# Redesigning a minibinder for an Asp23/Gls24 family protein

The target is an Asp23/Gls24 family envelope stress response protein from Bacillota.

Target sequence: MSKEILNELNSGTVHITEEVLISIATVETSRIQGVSVIPAGVVELFSTKHLNRDIEVNIDENNVYMTIKVSVEYGINLIKVSQEIQNSVKERIETMTGLNVNEINVIISNVVVPKEVKENSK

Starting binder: SDVEALERLIEYLREKIESVENSDDVPINFFFAARRRGDRFILEVGFDLEDGSTEAAEAELPDPDSPEVIALAAEISALADELREAIRRKRRRQ

The two are predicted to dock like this:
């Protein structure tokens, strides 16, 4: 368990790392039905990348700027689910860290097709 | 109006679906982005092209509680899914 989250305490933003914010966003996004952090996570596992490369974070003083790449199930309203992700992640980060989320973007670059999981390459 | 912007995005998506089906110039990747900056919500649909550039169309989201906006948003989502599948299908054949 990361001590930075548990010992937030009086230290201010210097002790909150991008990894902490990425972890919060990952968990919160994964709770939303029909949404997962992008399947490139499978590629990242094999290529020794972290799943957190699907989430980009920049912290400027007390302001957080975040971009989250996700996969969604076919048939889900992309606009509505994106707003749900944005609201949920922003609220959780601000509650847990006291930082201000100035910008939060959701990019849907993959949709899971229900008719049988496509195949891979030929 | 804001509704007009959403309708133009719908037209753009429909034209792109047709273009992908009828052309050998298929975009490398398709993305849908919902950007939130303060109280502004912007929808972006785009493609990464082989020359490294990005083609995109965007519309600011108007009142989300409007029934017309809800219907347009659902249509945009359905078209984006259809376009993504068309691109995947086309690239698998090349």
């Amino acid at each position: 368990m990361s001590k930075e989250i548990l010992n937030e305490l009086n230290s201010g933003t210097v002790h909150i790392t991008e990894e902490v914010l990425i972890s919060i966003a990952t968990v919160e996004t994964s709770r939303i039905q029909g949404v997962s952090v992008i399947p490139a996570g499978v590629v990242e596992l094999f290529s020794t990348k972290h799943l957190n490369r699907d989430i980009e974070v920049n912290i400027d003083e007390n302001n957080v700027y975040m971009t989250i790449k996700v996969s969604v199930e076919y048939g889900i309203n992309l606009i509505k689910v994106s707003q749900e992700i944005q609201n949920s992640v922003k609220e959780r980060i601000e509650t847990m860290t006291g930082l201000n989320v100035n910008e939060i973007n959701v990019i849907i670059s993959n949709v899971v097709v229900p008719k049988e999981v496509k195949e891979n390459s030929k | 109006s804001d509704v007009e912007a959403l309708e133009r995005l719908i037209e753009y998506l429909r034209e792109k679906i047709e273009s992908v089906e009828n052309s050998d110039d298929v975009p490398i990747n398709f993305f849908f982005a919902a950007r939130r900056r303060g109280d502004r919500f912007i929808l972006e649909v785009g493609f990464d092209l082989e020359d490294g550039s990005t083609e995109a169309a965007e519309a600011e989201l108007p009142d989300p509680d409007s029934p017309e906006v809800i219907a347009l948003a659902a249509e945009i989502s359905a078209l984006a899914d259809e376009l993504r599948e068309a691109i995947r299908r086309k690239r698998r054949r090349q």

All structures and binding changes here are computer predictions, not laboratory measurements.

## Round 1: D65N

The binder's loop residue D65 has no steady contact with the target. Would D65N be expected to raise or lower binding?

Raise it, most likely, so D65N is kept. N65 hydrogen-bonds to target Q83, and this new link between neutral amides may explain the gain.

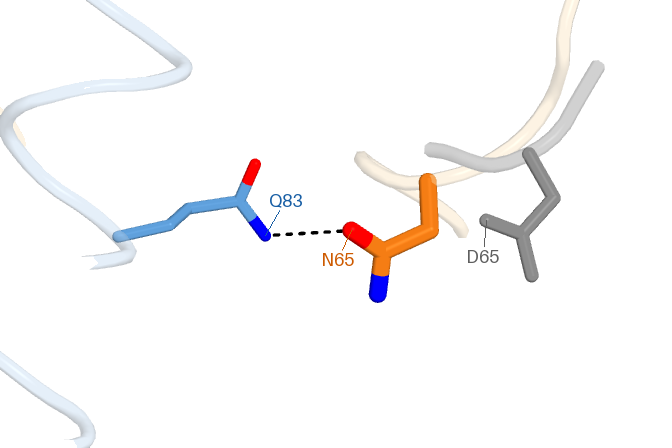
D65N near target Q83, with the old binder overlaid on the new pose: old side chain gray, new one orange, target residues blue. The close-ups each come from a single predicted structure, whose polar contacts are dashed; some don't hold up in repeat predictions, and the text doesn't count them.

## Round 2: A34G and A74V

In the binder's first strand, A34 makes backbone hydrogen bonds to target Q86 and V106. In its second helix, A74 grazes target N77. What verdict describes the predicted binding consequence of A34G with A74V?

Decline, and a steep one. No reliable complex emerges. Glycine may loosen the strand, or valine may crowd the helix, but their effects cannot be separated.

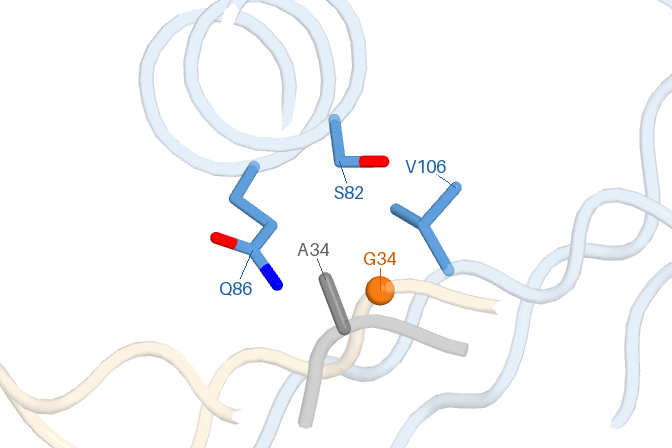
A34G overlaid on the earlier pose, with target S82, Q86 and V106.

## Round 3: R36N

The binder's first-strand R36 lies against target Q86 and I104, hydrogen-bonds to N87, and makes backbone bonds to I104 and N105. How would predicted binding shift with R36N?

It would likely weaken sharply. Only the backbone bonds survive, and neighboring R37 and G38 lose contacts too. Asparagine is probably too short and polar to replace arginine's hydrocarbon stem.

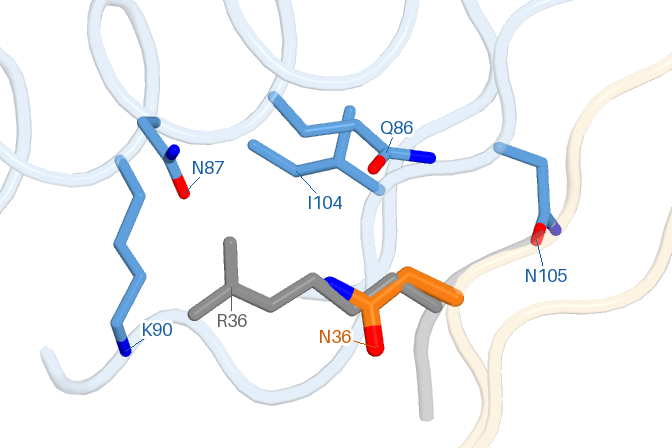
R36N with target Q86, N87, K90, I104 and N105.

## Round 4: R84Q

R84, in the binder's second helix, rests against target V111. Does R84Q tend to improve or spoil modelled binding?

It tends to improve it, and R84Q joins D65N. Glutamine keeps the same contact, so the contacts leave the gain unexplained. A neutral side chain may simply suit a nonpolar neighbor better.

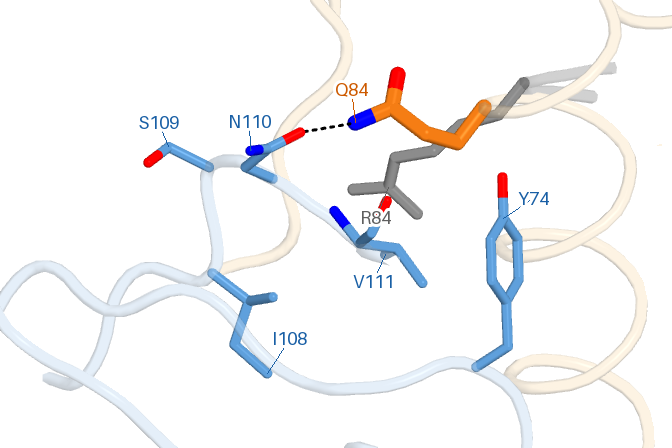
R84Q with target Y74 and I108 through V111.

## Round 5: A80S

A80, in the binder's second helix, brushes target L78. Would A80S be predicted to disrupt binding?

No, binding looks undisturbed, and without a gain A80 stays. Despite small contact gains nearby, serine itself still only brushes L78, whose side chain offers a hydroxyl no partner.

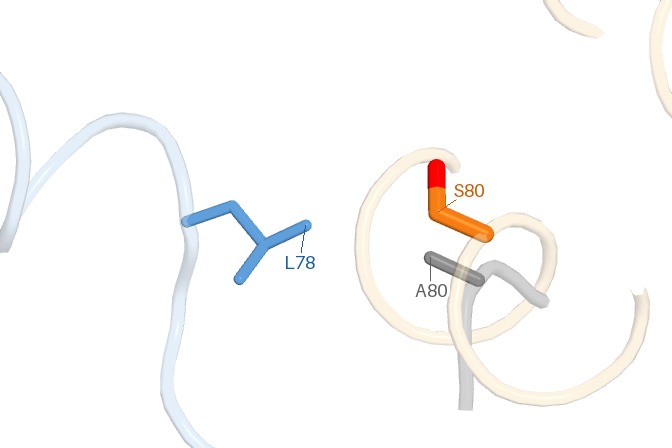
A80S beside target L78.

## Round 6: F32I

The binder's first-strand F32 nestles against target L78, I79 and I108, pairing with the I108 backbone. Relative to the best design so far, would F32I be expected to raise or lower binding?

Lower it, most likely. Isoleucine keeps the backbone bond and the L78 contact but loses packing against I79 and I108. This hydrophobic patch seems to need the ring's reach.

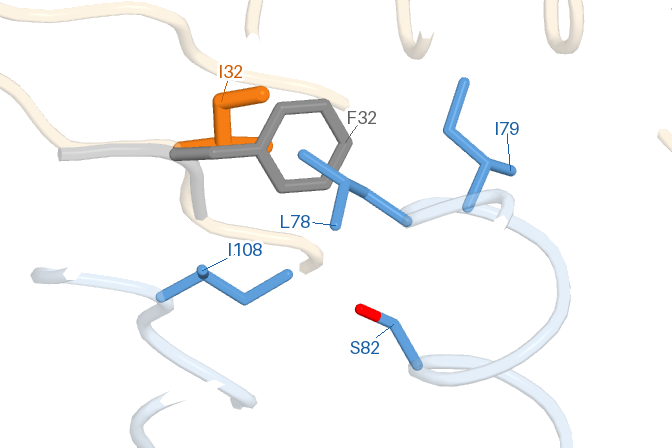
F32I with target L78, I79, S82 and I108.

## Round 7: S77Q

S77, in the binder's second helix, touches target N77 and hydrogen-bonds to the target's L78 backbone. What is the predicted effect of S77Q on binding?

Decline. Glutamine adds a bond to the target's I76 backbone and packing against L78, but binder P64 and N65 lose target Q83, and binder D81 loses target Y74. The longer side chain may push the binder out of position.

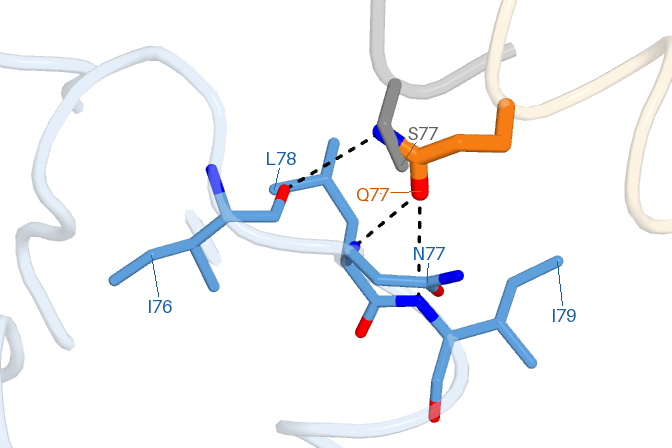
S77Q with target I76 through I79.

## Round 8: F31M

The binder's first-strand F31 skims target I107, I108 and S109. How would modelled binding shift with F31M?

It would likely weaken. Methionine skims only I107 and I108, and the binder's P64 and N65 lose target Q83. The rigid ring may help position the strand despite its light contact.

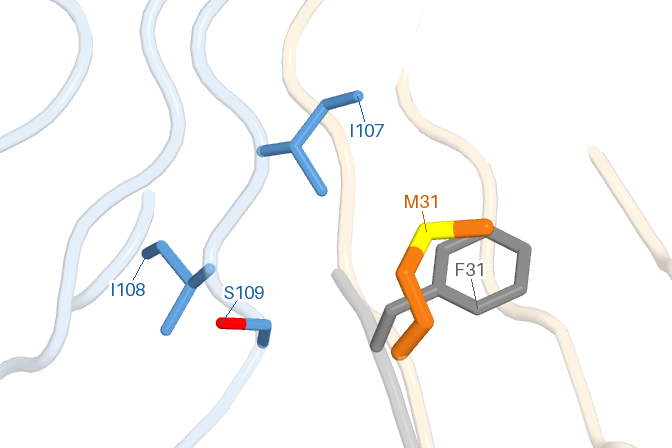
F31M with target I107, I108 and S109.

## Round 9: A74T

The binder's helical A74 just reaches target N77. Does A74T tend to improve or spoil predicted binding?

It tends to spoil it. Threonine hydrogen-bonds to N77, but binder F41, P64 and R88 lose contacts with target I79, Q83 and N110, respectively. A branched side chain may fit poorly here, costing more than the bond repays.

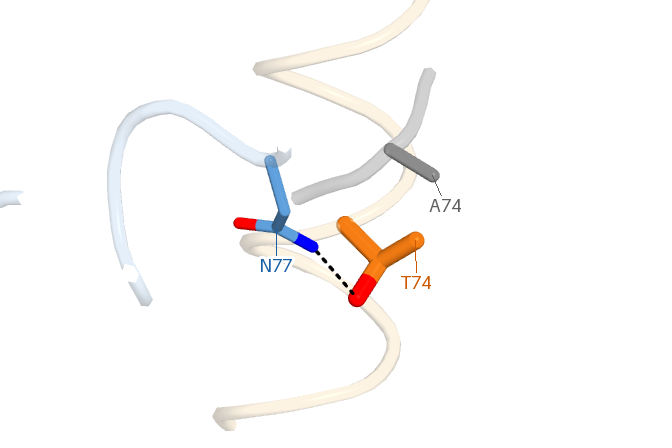
A74T beside target N77.

## Round 10: L43V

L43, in the binder's second strand, sits against target I79. Would L43V be expected to disrupt binding?

No, it enhances predicted binding and is carried forward. Valine still touches I79, so the contacts show no cause. Its preference for strands may help.

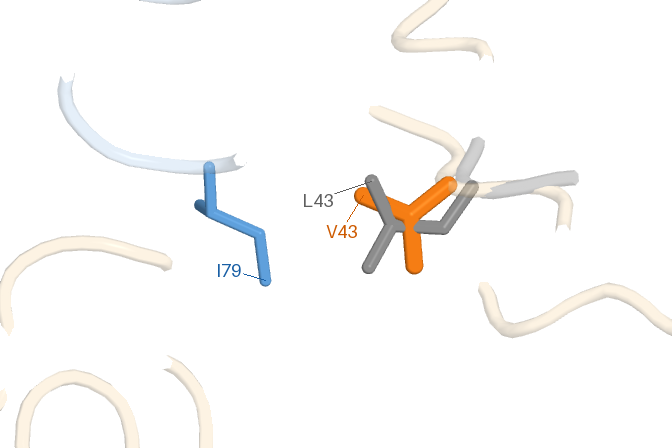
L43V beside target I79.

## Round 11: F32A

The binder's F32 covers target L78, I79 and I108. Would F32A be expected to raise or lower binding?

Lower it, most likely by a lot. The model finds no trustworthy binding arrangement. A methyl group presumably leaves the patch bare, extending the trend seen with isoleucine.

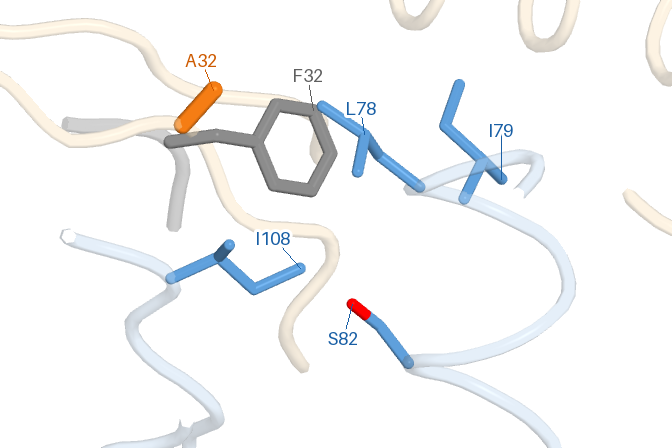
F32A overlaid on the earlier pose, with target L78, I79, S82 and I108.

## Round 12: R36P and E85V

The binder's R36 pairs with the target strand at I104 and reaches Q86 and N87. Its second-helix E85 grazes target Y74. What word sums up the predicted binding effect of R36P with E85V?

Decline, a large one, with no dependable pose. Proline lacks the backbone NH used in strand pairing and is the likelier cause, though E85V is not tested alone.

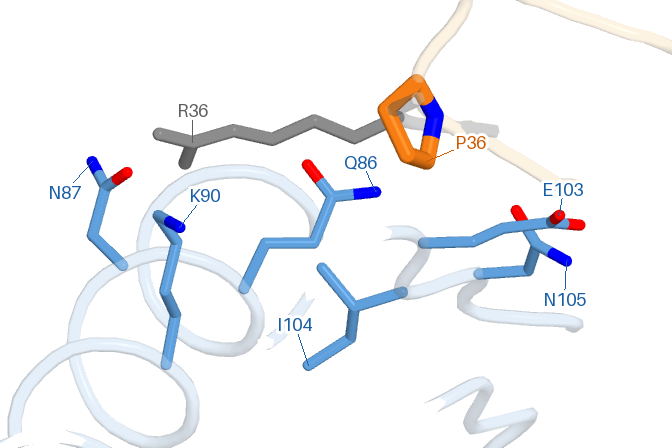
R36P overlaid on the earlier pose, with target Q86, N87, K90 and E103 through N105.

## Round 13: F30W and A80V

The binder's first-strand F30 lightly touches target I108 and S109, and its helical A80 brushes target L78. How would predicted binding shift with F30W and A80V?

It would probably strengthen, and both are kept. W30 spreads across target I108, S109, N110 and V111, while V80 settles against L78. Fuller packing plausibly outweighs the loss of contacts to target G75 and N77, but neither substitution can be credited alone.

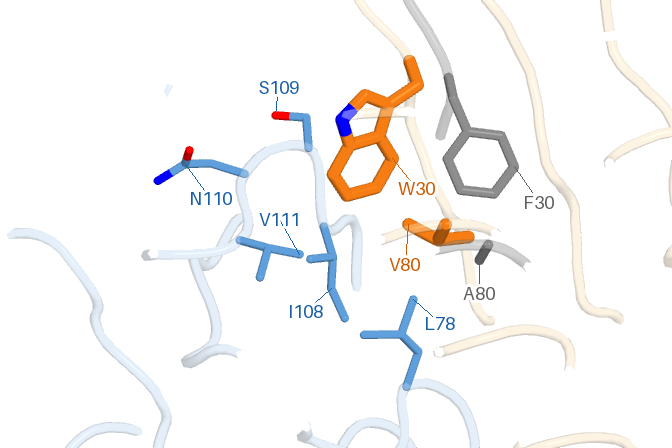
F30W and A80V with target L78 and I108 through V111.

## Round 14: L6N

L6, in the binder's first helix, has only a glancing contact with target I79. Does L6N tend to improve or spoil computed binding?

It tends to spoil it badly. Asparagine makes no steady target contact, and binder N65 loses its bond to target Q83. So large a drop suggests that leucine supports the binder's own hydrophobic core.

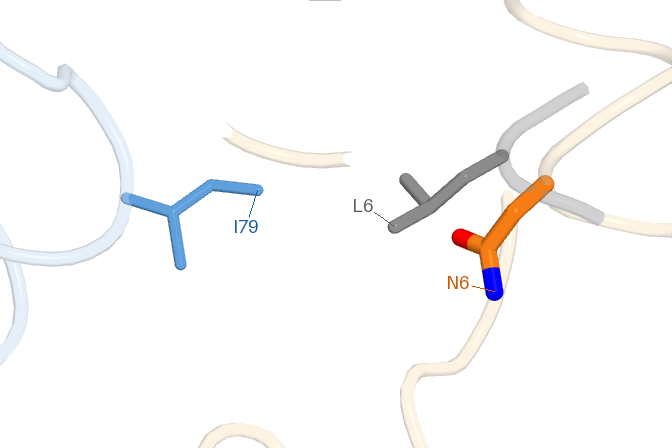
L6N near target I79.

## Round 15: L6P and F41I

The binder's L6 grazes target I79, and its second-strand F41 lies against target I79 and Q83. Would L6P with F41I be predicted to disrupt binding?

Yes, severely. Both positions lose I79, and binder R36 loses its packing and its backbone bond to target I104. Proline may distort the first helix, while isoleucine may reach too little of the target; their shares are unknown.

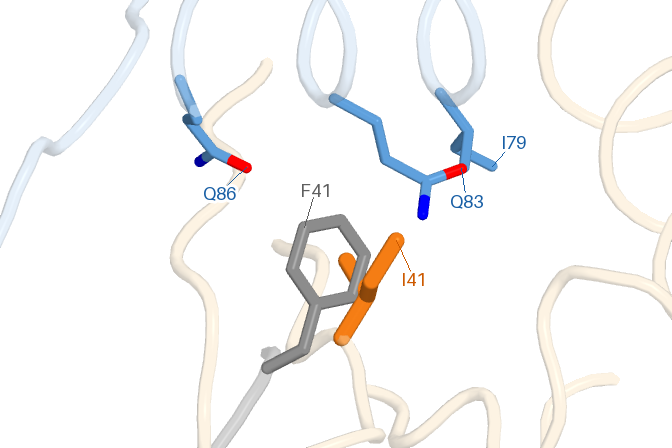
F41I with target I79, Q83 and Q86.

## Round 16: F41Y

The binder's F41 spans target I79 and Q83. Would F41Y be expected to raise or lower binding?

Neither; it would likely leave binding about the same, so F41 stays. Tyrosine keeps Q83, loses I79, and both touches and hydrogen-bonds to Q86. The polar gain may offset the hydrophobic loss.

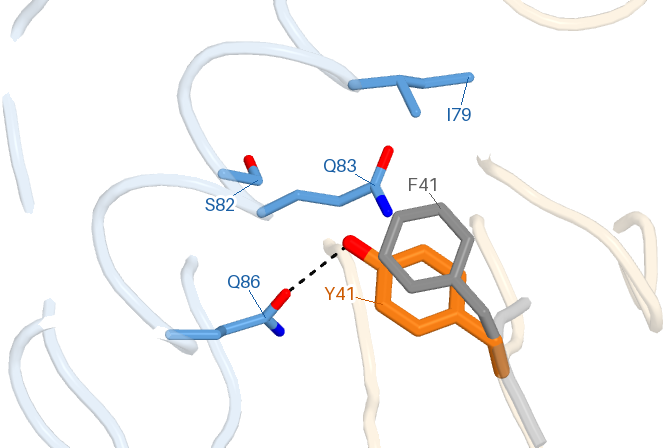
F41Y with target I79, S82, Q83 and Q86.

## Round 17: R36L

The binder's R36 leans on target Q86 and I104 and hydrogen-bonds to N87. What is the predicted binding consequence of R36L?

Negligible, and R36 stays. Leucine keeps the Q86 packing and the I104 backbone bond but loses the rest. Compared with asparagine, this suggests that nonpolar bulk against Q86 matters more than charge or the N87 bond.

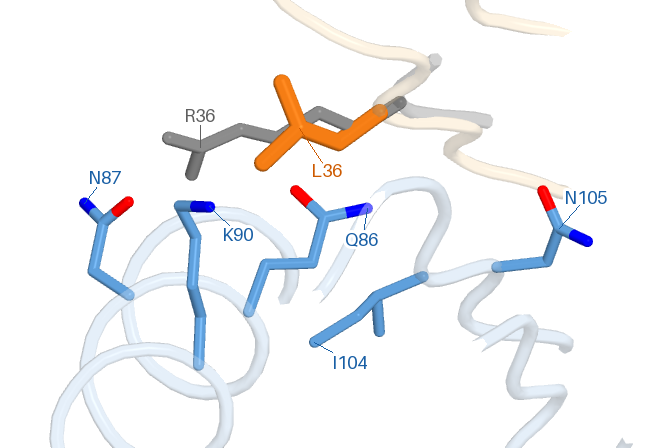
R36L with target Q86, N87, K90, I104 and N105.

## Round 18: F32S and F41G

The binder's strand residues F32 and F41 both touch target I79, with F32 also covering L78 and I108, and F41 reaching Q83. How would modelled binding shift with F32S and F41G?

It would likely weaken greatly, as no credible complex forms. Removing both rings probably strips the hydrophobic center of the interface. Shrinking F32 alone is already very costly, so the part played by F41G is unclear.

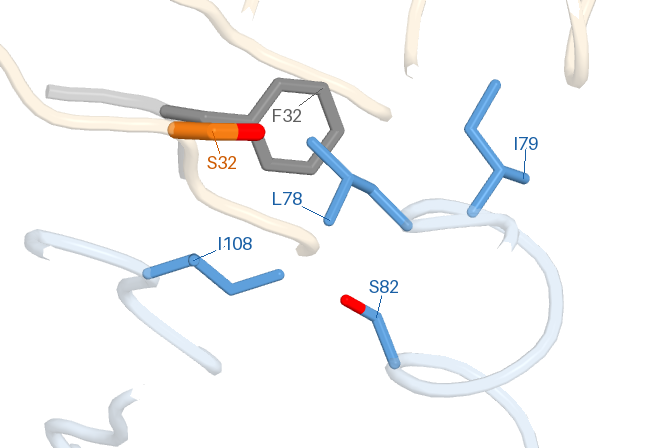
F32S overlaid on the earlier pose, with target L78, I79, S82 and I108.

## Round 19: A34L and V80Q

The binder's A34 bonds through its backbone to target Q86 and V106, and its V80 rests on target L78. Does A34L with V80Q tend to improve or spoil predicted binding?

It tends to spoil it. Leucine adds packing against target S82, Q83 and Q86, and glutamine still touches L78. However, binder R37, F41 and N65 lose contacts with target E103, I79 and Q83, respectively. Either crowding at 34 or polarity at 80 could be responsible.

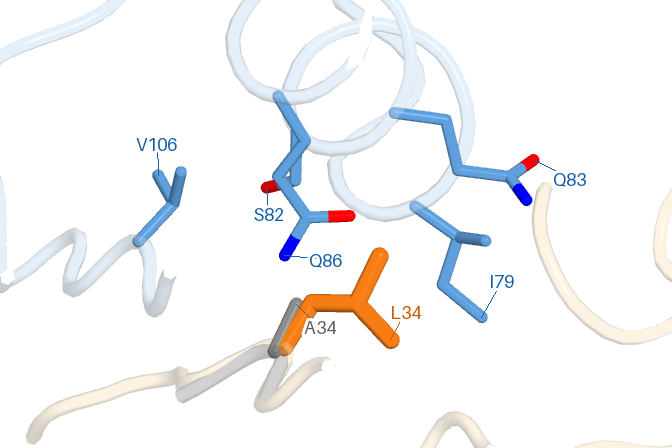
A34L with target I79, S82, Q83, Q86 and V106.

## The resulting design

The best design comes from round 13 and carries F30W, L43V, D65N, A80V and R84Q. Its interface is confidently modelled, and its predicted binding is far better than the starting binder's.

Final binder: SDVEALERLIEYLREKIESVENSDDVPINWFFAARRRGDRFIVEVGFDLEDGSTEAAEAELPDPNSPEVIALAAEISALVDELQEAIRRKRRRQ

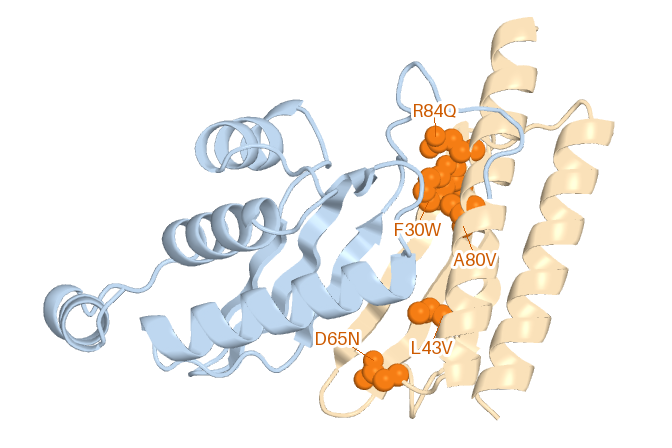
The final complex, with the target pale blue, the binder pale orange and the substituted side chains as orange spheres.

## What this target wants from a binder

The predictions favor a binder strand that pairs, through positions 32, 34, 36 and 38, with the target's backbone at I108, V106, I104 and N102. Beside that strand, the target's hydrophobic L78, I79 and I108 are best covered by phenylalanine at binder position 32, supported by an aromatic ring at 41 and valine at 43. Tryptophan at 30 and valine at 80, tested as a pair, extend this packing.

Around that center, the predictions favor arginine or leucine at 36 against target Q86, asparagine at 65 for target Q83, and glutamine at 84 beside target V111. Binder R37 forms a salt bridge with target E103, though its value is untested.

They argue against shrinking F32, putting asparagine at 36, or replacing the lightly contacting L6 with asparagine or F31 with methionine. Binder positions 74 and 77 do better small, as their extra hydrogen bonds come with losses elsewhere. Glycine or proline within the strands and helices, tried only alongside other substitutions, also looks risky.